Designing a minibinder against a DUF386 domain-containing protein

The target is a DUF386 domain-containing protein from Flavobacteriaceae, or possibly one domain of it. Its site consists mostly of strands and neighbouring loops.

Target sequence: MVLDTLKNCDTYSKLHHRMEAAFQFLQKEDLQQIDEGTYEIDGKDCFAIVMAYTTKPKESGFSEAHYKYIDIHYTISGSEKVGVATLEKQQPTEVNKEKDYAFYNCKTQDFILPEGSFMVLFPQDIHQTGIQIEGPKSLKKVVVKVNVQ

The starting binder, 65 residues long: RKEIVAKAFKEYGASDSAYDRKLLVKELKEEGLLEDAVAYIEENGVDKYAYEFVYEELKEAIAAQ

Backbone model:
């Protein structure tokens, strides 16, 4: 797991051969005005999902991980907590490889993901997003999906 | 019926949480609104919103009825 501000993204550009393209998408000057939706960067191998939602209380049993994609979560406006745990011996409660998820009921550590910061989540990073800091708040974010291959 | 579906999608349908998407599909199934939800997405463009992931789950839930 990586947590940093977007200005430092070059430090991480060699984590995957598509990482530079993913960060270039996040550095677009008009990103603040981008509409919700799905945007291709390199077909299905790299794409962005722009979304908005309201934060809610942390709930046990709702953590997840992905097998096929690295996630880059970037907060455009607002703020959220993200619960994170490294996959070691935890057993999934549900697995669906075709839809690229596994669910976990395990303890996580909370990290604040504020406006202008990003979090990189690898397949071993169990996470729960959308956790409120001080009650429900609206946020706008981008998730860039980078195929691990 | 349309208003109920639109409200549900405003609350859950754009979430990046796979669990929230499954809760949305479950609630829509319990209300008998699966086909209405597919129509909602199709009218608004599947790729225009972050609904692409839930669209397939809705279609699978309909087929399993």

All structures and binding effects here are computed predictions, not measurements. Substitutions always name binder residues, and each trial modifies the running best, initially the starting design.

Trial 1 makes Y49H/A50F in a loop. The starting design has no reliable placement on the target, so neither old residue has assignable contacts. Predicted affinity is essentially unchanged. The variant cannot be placed confidently either, and the starting design stays.

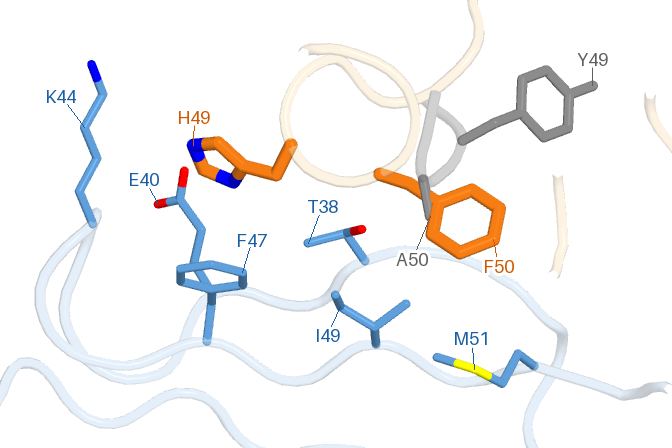
Y49H/A50F near target F47 and I49, with the old binder overlaid on the new pose, old side chains gray, new ones orange and target residues blue. In every panel, a dashed line is a polar contact in that particular model; the description keeps to bonds found in a majority of the models.

Trial 2 reverses a charge in helix 4 with E57R, again without known contacts. By the model, binding is about as likely as before. The pose remains uncertain, and the substitution is dropped.

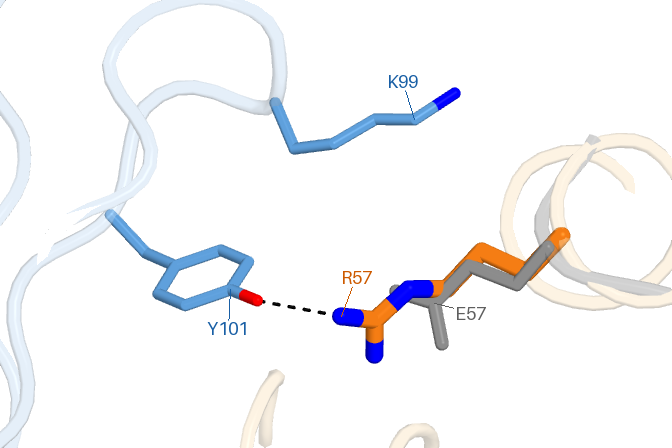
E57R with target K99 and Y101.

Trial 3 makes D20F in helix 2, where the aspartate has no assignable partners. The modelled interface improves, making this the running best. A confident pose emerges, with F20 against target Y53, K56 and G130. The ring probably anchors the binder by covering the tyrosine and the lysine's hydrocarbon stem.

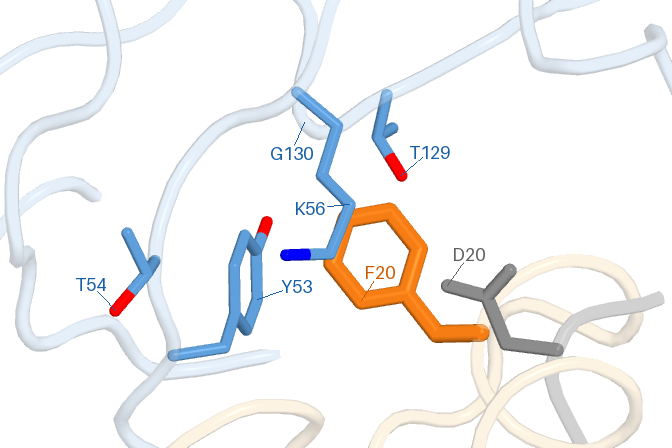
D20F with target Y53, K56 and G130.

Trial 4 combines two loop substitutions, Y12F/K48E. Y12 rests against target K56, while binder K48 has no persistent partner. Predicted affinity decreases. The pose becomes uncertain, and either the missing hydroxyl or the reversed charge could be responsible.

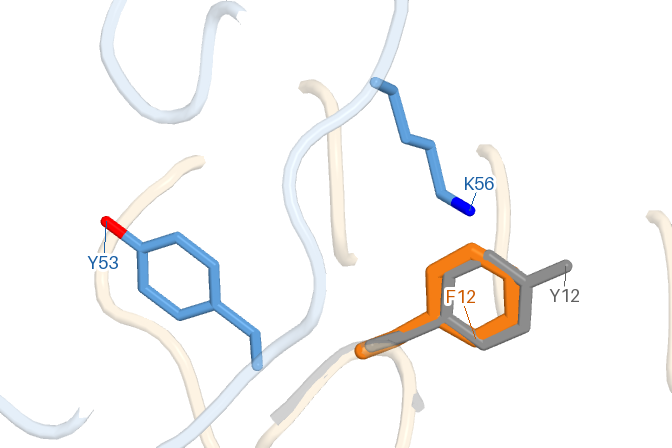
Y12F with target Y53 and K56.

Trial 5 makes D16G/S17G in a loop. D16 contacts target V143 and forms a salt bridge with K145, but lies near the like-charged D71; binder S17 grazes target E64 and T129. The variant is predicted to bind more weakly. The glycines only brush target M51 and E64, and binder L23 loses target K56. Lost packing and a floppier loop may both contribute.

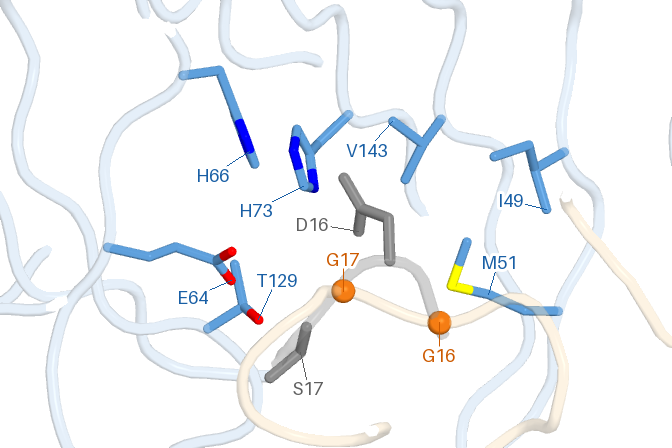
D16G/S17G with target M51, E64, T129 and V143.

Trial 6 makes Y12W/D16Y, enlarging the residues beside target K56 and V143, respectively. By the model, this design is far less likely to bind. No dependable pose remains. Crowding is plausible, though neither ring can be blamed individually.

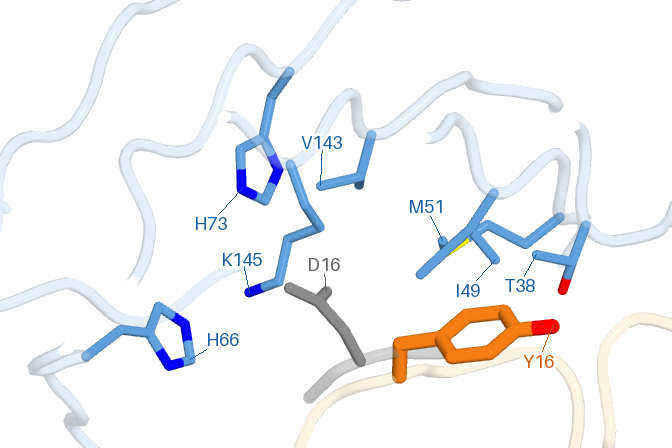
D16Y with target M51, V143 and K145.

Trial 7 makes S17K/E57K. S17 lightly touches target E64 and T129, and binder E57 skims target K99. Predicted affinity decreases sharply, and the placement becomes unreliable. The loop may lack room for lysine, or K57 may repel target K99.

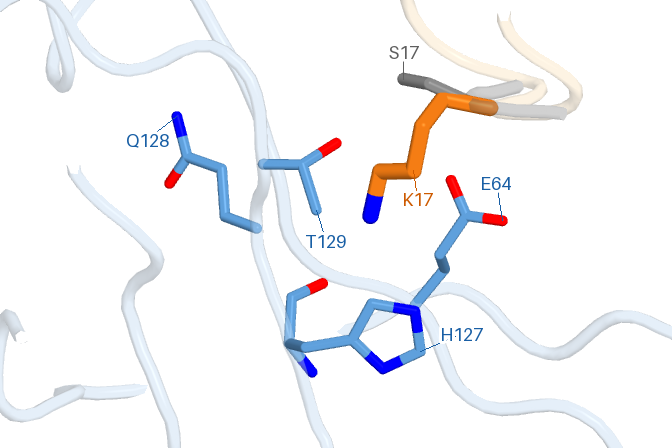
S17K near target E64 and T129, with the variant overlaid on the earlier design's pose.

Trial 8 makes K22D/Y49E. K22, in helix 2, lies against target F62 and F103, while binder Y49 has no stable contact. The modelled interface deteriorates greatly, leaving no trustworthy pose. Aspartate probably cannot replace lysine's long stem against those rings, although Y49E may contribute.

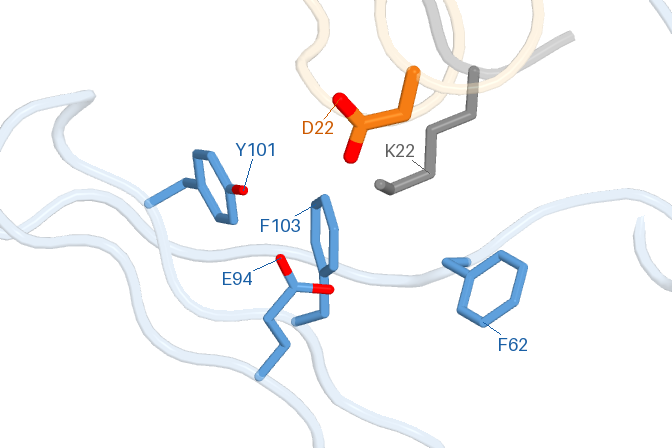
K22D with target F62, E94 and F103.

Trial 9 makes Y12R/K22E, replacing side chains that meet target K56 and the F62 and F103 rings, respectively. Much weaker binding is predicted, and the pose is again unresolved. Both new residues could face like charges, R12 at target K56 and E22 at target E94.

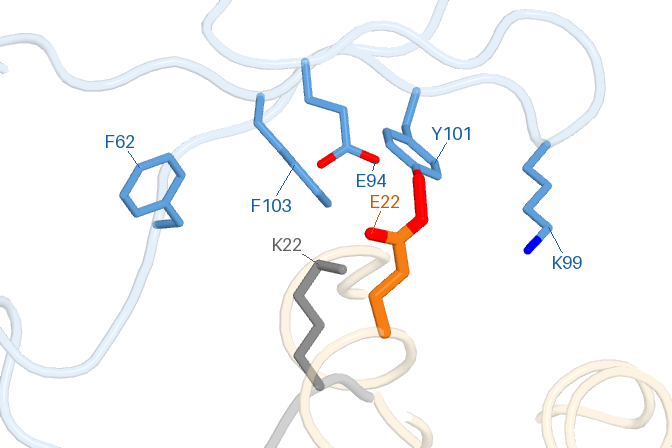
K22E with target F62, E94 and F103.

Trial 10 makes D47T/F53W. Loop residue D47 grazes target G37 and T38, and binder F53, in helix 4, grazes target K99. Predicted affinity decreases. T47 still brushes target G37, while W53 packs against target I49. These contacts do not explain the loss.

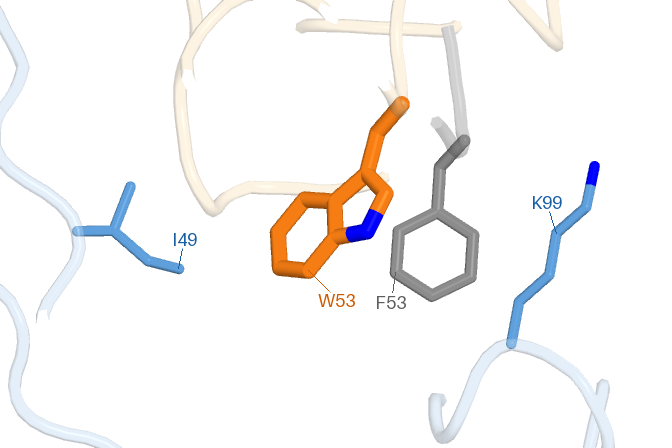
F53W with target I49 and K99.

Trial 11 makes F20T, removing the ring that covers target Y53, K56 and G130. The modelled interface deteriorates. T20 finds no lasting partner, binder L23 loses target K56, and binder Y19 trades target G61 for F103. Threonine seems too short for this patch. The running best still carries only D20F.

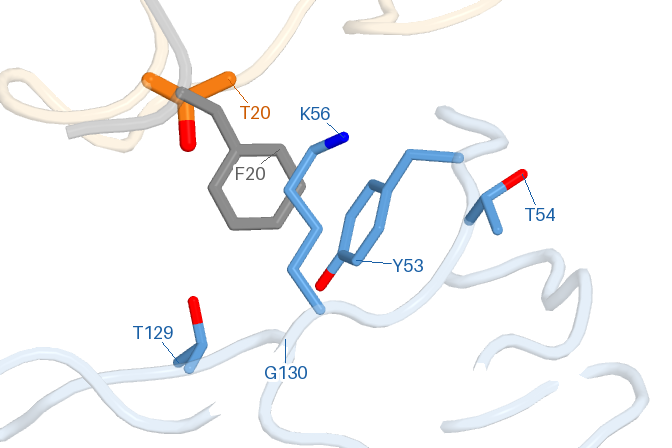
F20T with target Y53, K56 and G130.

Trial 12 makes Y19M/A50G. Y19, in helix 2, hydrogen-bonds to target S60 and packs along S60, G61 and F62; binder A50 brushes target T38 and I49. This design is predicted to bind more tightly and becomes the running best. M19 packs against target F62, and its backbone hydrogen-bonds to E64, while binder G50 has no steady partner. Salt bridges also change: binder E56 replaces E60 at target K99, and binder E11 loses target K56. Flexible methionine may let the helix seat better, but its effect is not separated from that of G50.

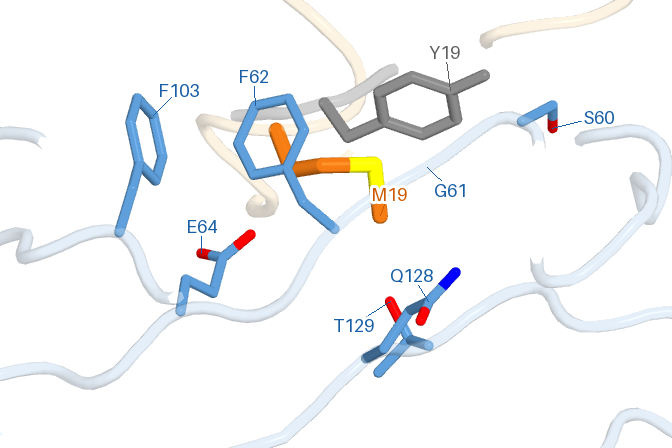
Y19M with target S60, G61, F62 and E64.

Trial 13 makes G13P/D16V. Loop residue G13 skims target A52 and Y53. Binder D16 contacts target M51 and V143 and pairs with K145, still close to D71. Predicted affinity increases, and both substitutions join the running best. P13 keeps the same light contacts, while V16 packs against target M51 and Y53. Binder M19 gains target G61 and Q128, and binder E11 leaves target T54 to bridge K56 again. Proline may stiffen the loop, and valine may add nonpolar packing while relieving repulsion; neither is tested alone.

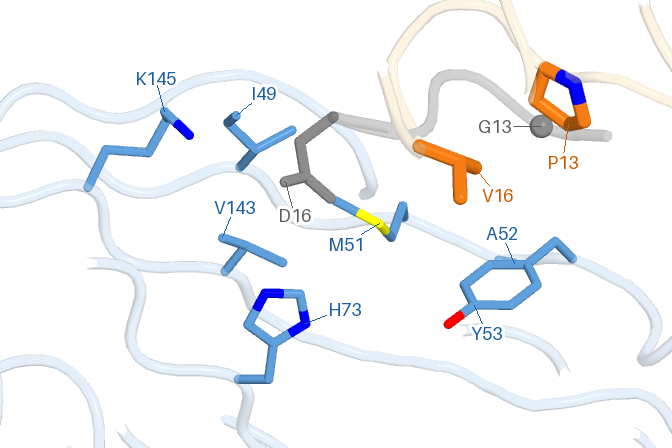
G13P/D16V with target M51, A52, Y53 and K145.

Trial 14 makes Y12D, replacing the ring against target K56. The variant is far less likely to bind, by the model. D12 forms a salt bridge with that lysine, but binder E11 loses its own, and binder V16 slips off target Y53. Charge pairing apparently cannot replace the tyrosine's packing.

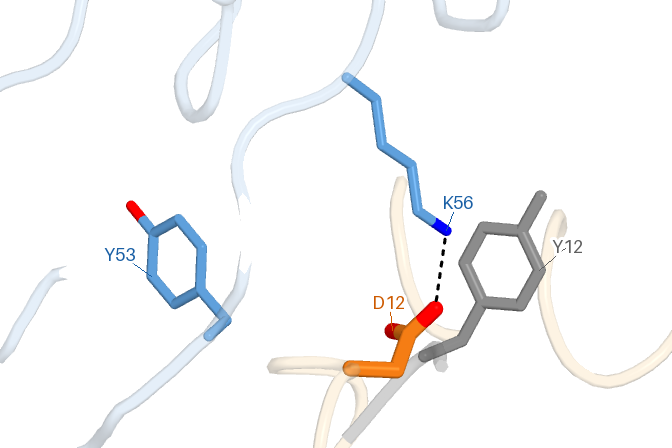
Y12D with target Y53 and K56.

Trial 15 makes A18F in helix 2, where alanine nestles against target Y101 and F103. The modelled interface deteriorates markedly. F18 keeps those partners, adds target H66 and K99, and makes a backbone hydrogen bond to E64, but binder Y49 loses its packing on target F47 and I49. The bulk may pry that part of the binder away.

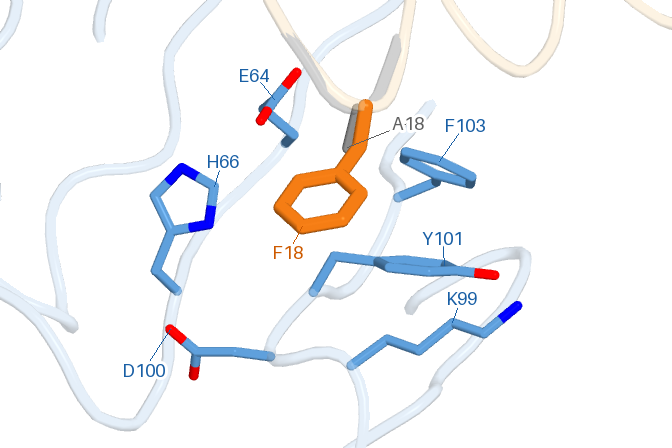
A18F with target H66, K99, Y101 and F103.

Trial 16 makes A18G/M19Q. A18 meets target Y101 and F103, while binder M19 meets target G61, F62 and Q128. Predicted affinity decreases steeply. G18 gains a backbone hydrogen bond to target E64 but loses both rings; Q19 hydrogen-bonds to the target F62 backbone but loses Q128. The added polar bonds probably cannot repay the lost packing, and glycine may also weaken the helix.

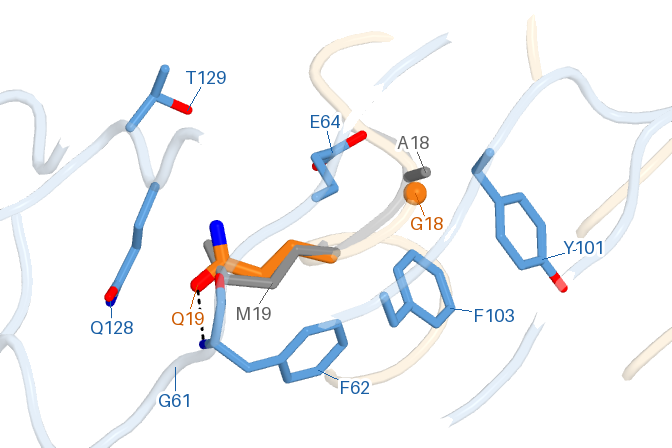
A18G/M19Q with target F62, E64, Y101 and F103.

Trial 17 makes M19I/F20E. M19 lies along target G61, F62 and Q128, and binder F20 covers target Y53 and K56. The design is predicted to bind much more weakly. The pose shifts, with I19 against target F62 and F103 and E20 forming a salt bridge to target K56. Binder E11 and Y12 both lose that lysine. Removing the aromatic anchor is a likely cause, though branched isoleucine may contribute.

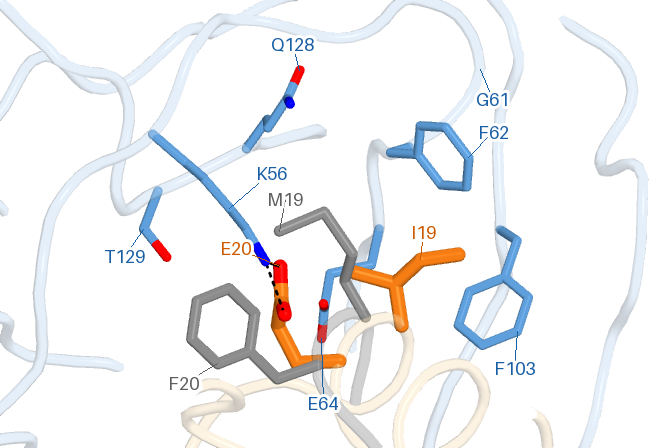
M19I/F20E with target K56, F62 and F103.

Trial 18 makes Y12K, exchanging the tyrosine packed against target K56. A large decrease in predicted affinity follows. K12 has no stable partner, and binder E11 and F20 also lose target K56. Repulsion may play a part, but since aspartate also fares badly, the missing tyrosine is the simpler explanation.

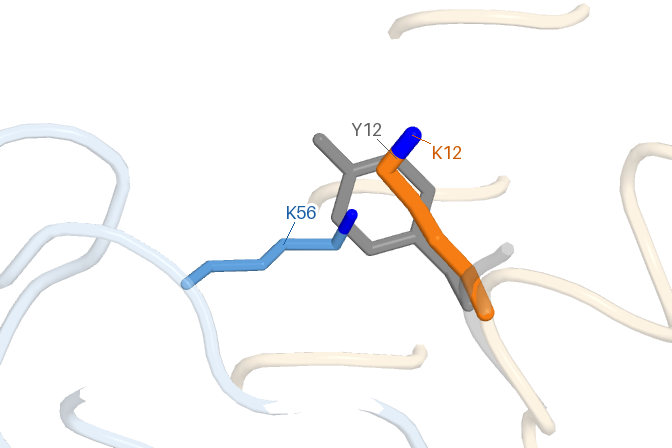
Y12K with target K56.

The overall best is the trial 13 design, carrying G13P/D16V/Y19M/D20F/A50G. It has a confidently modelled interface and is far more likely than the start to bind, by the model.

Final sequence: RKEIVAKAFKEYPASVSAMFRKLLVKELKEEGLLEDAVAYIEENGVDKYGYEFVYEELKEAIAAQ

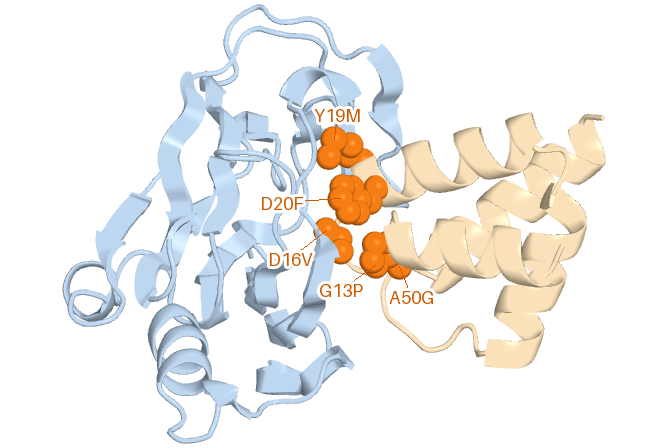
The final complex, with the target pale blue, the binder pale orange and side chains that differ from the start as orange spheres.

For this target, the predictions favor close nonpolar packing from helix 2 and the preceding loop. The clearest preferences are an aromatic ring at binder position 20, against target Y53 and K56, and tyrosine at 12, also against K56, with binder E11 supplying the salt bridge. Position 18 favors small alanine against target Y101 and F103.

Paired substitutions give less certain support to valine at 16 against target M51 and Y53, with proline at 13; methionine at 19 along target G61, F62 and Q128; and lysine at 22, which packs against target F62 and F103 and pairs with E94. Binder L23, Y49 and F53 complete the modelled interface at target F62, F47/I49 and K99, respectively.

The predictions argue against charge at binder position 12, small or acidic residues at 20, bulk at 18 and, more tentatively, acids at 22. They especially discourage trading an aromatic ring on target K56 for a salt bridge.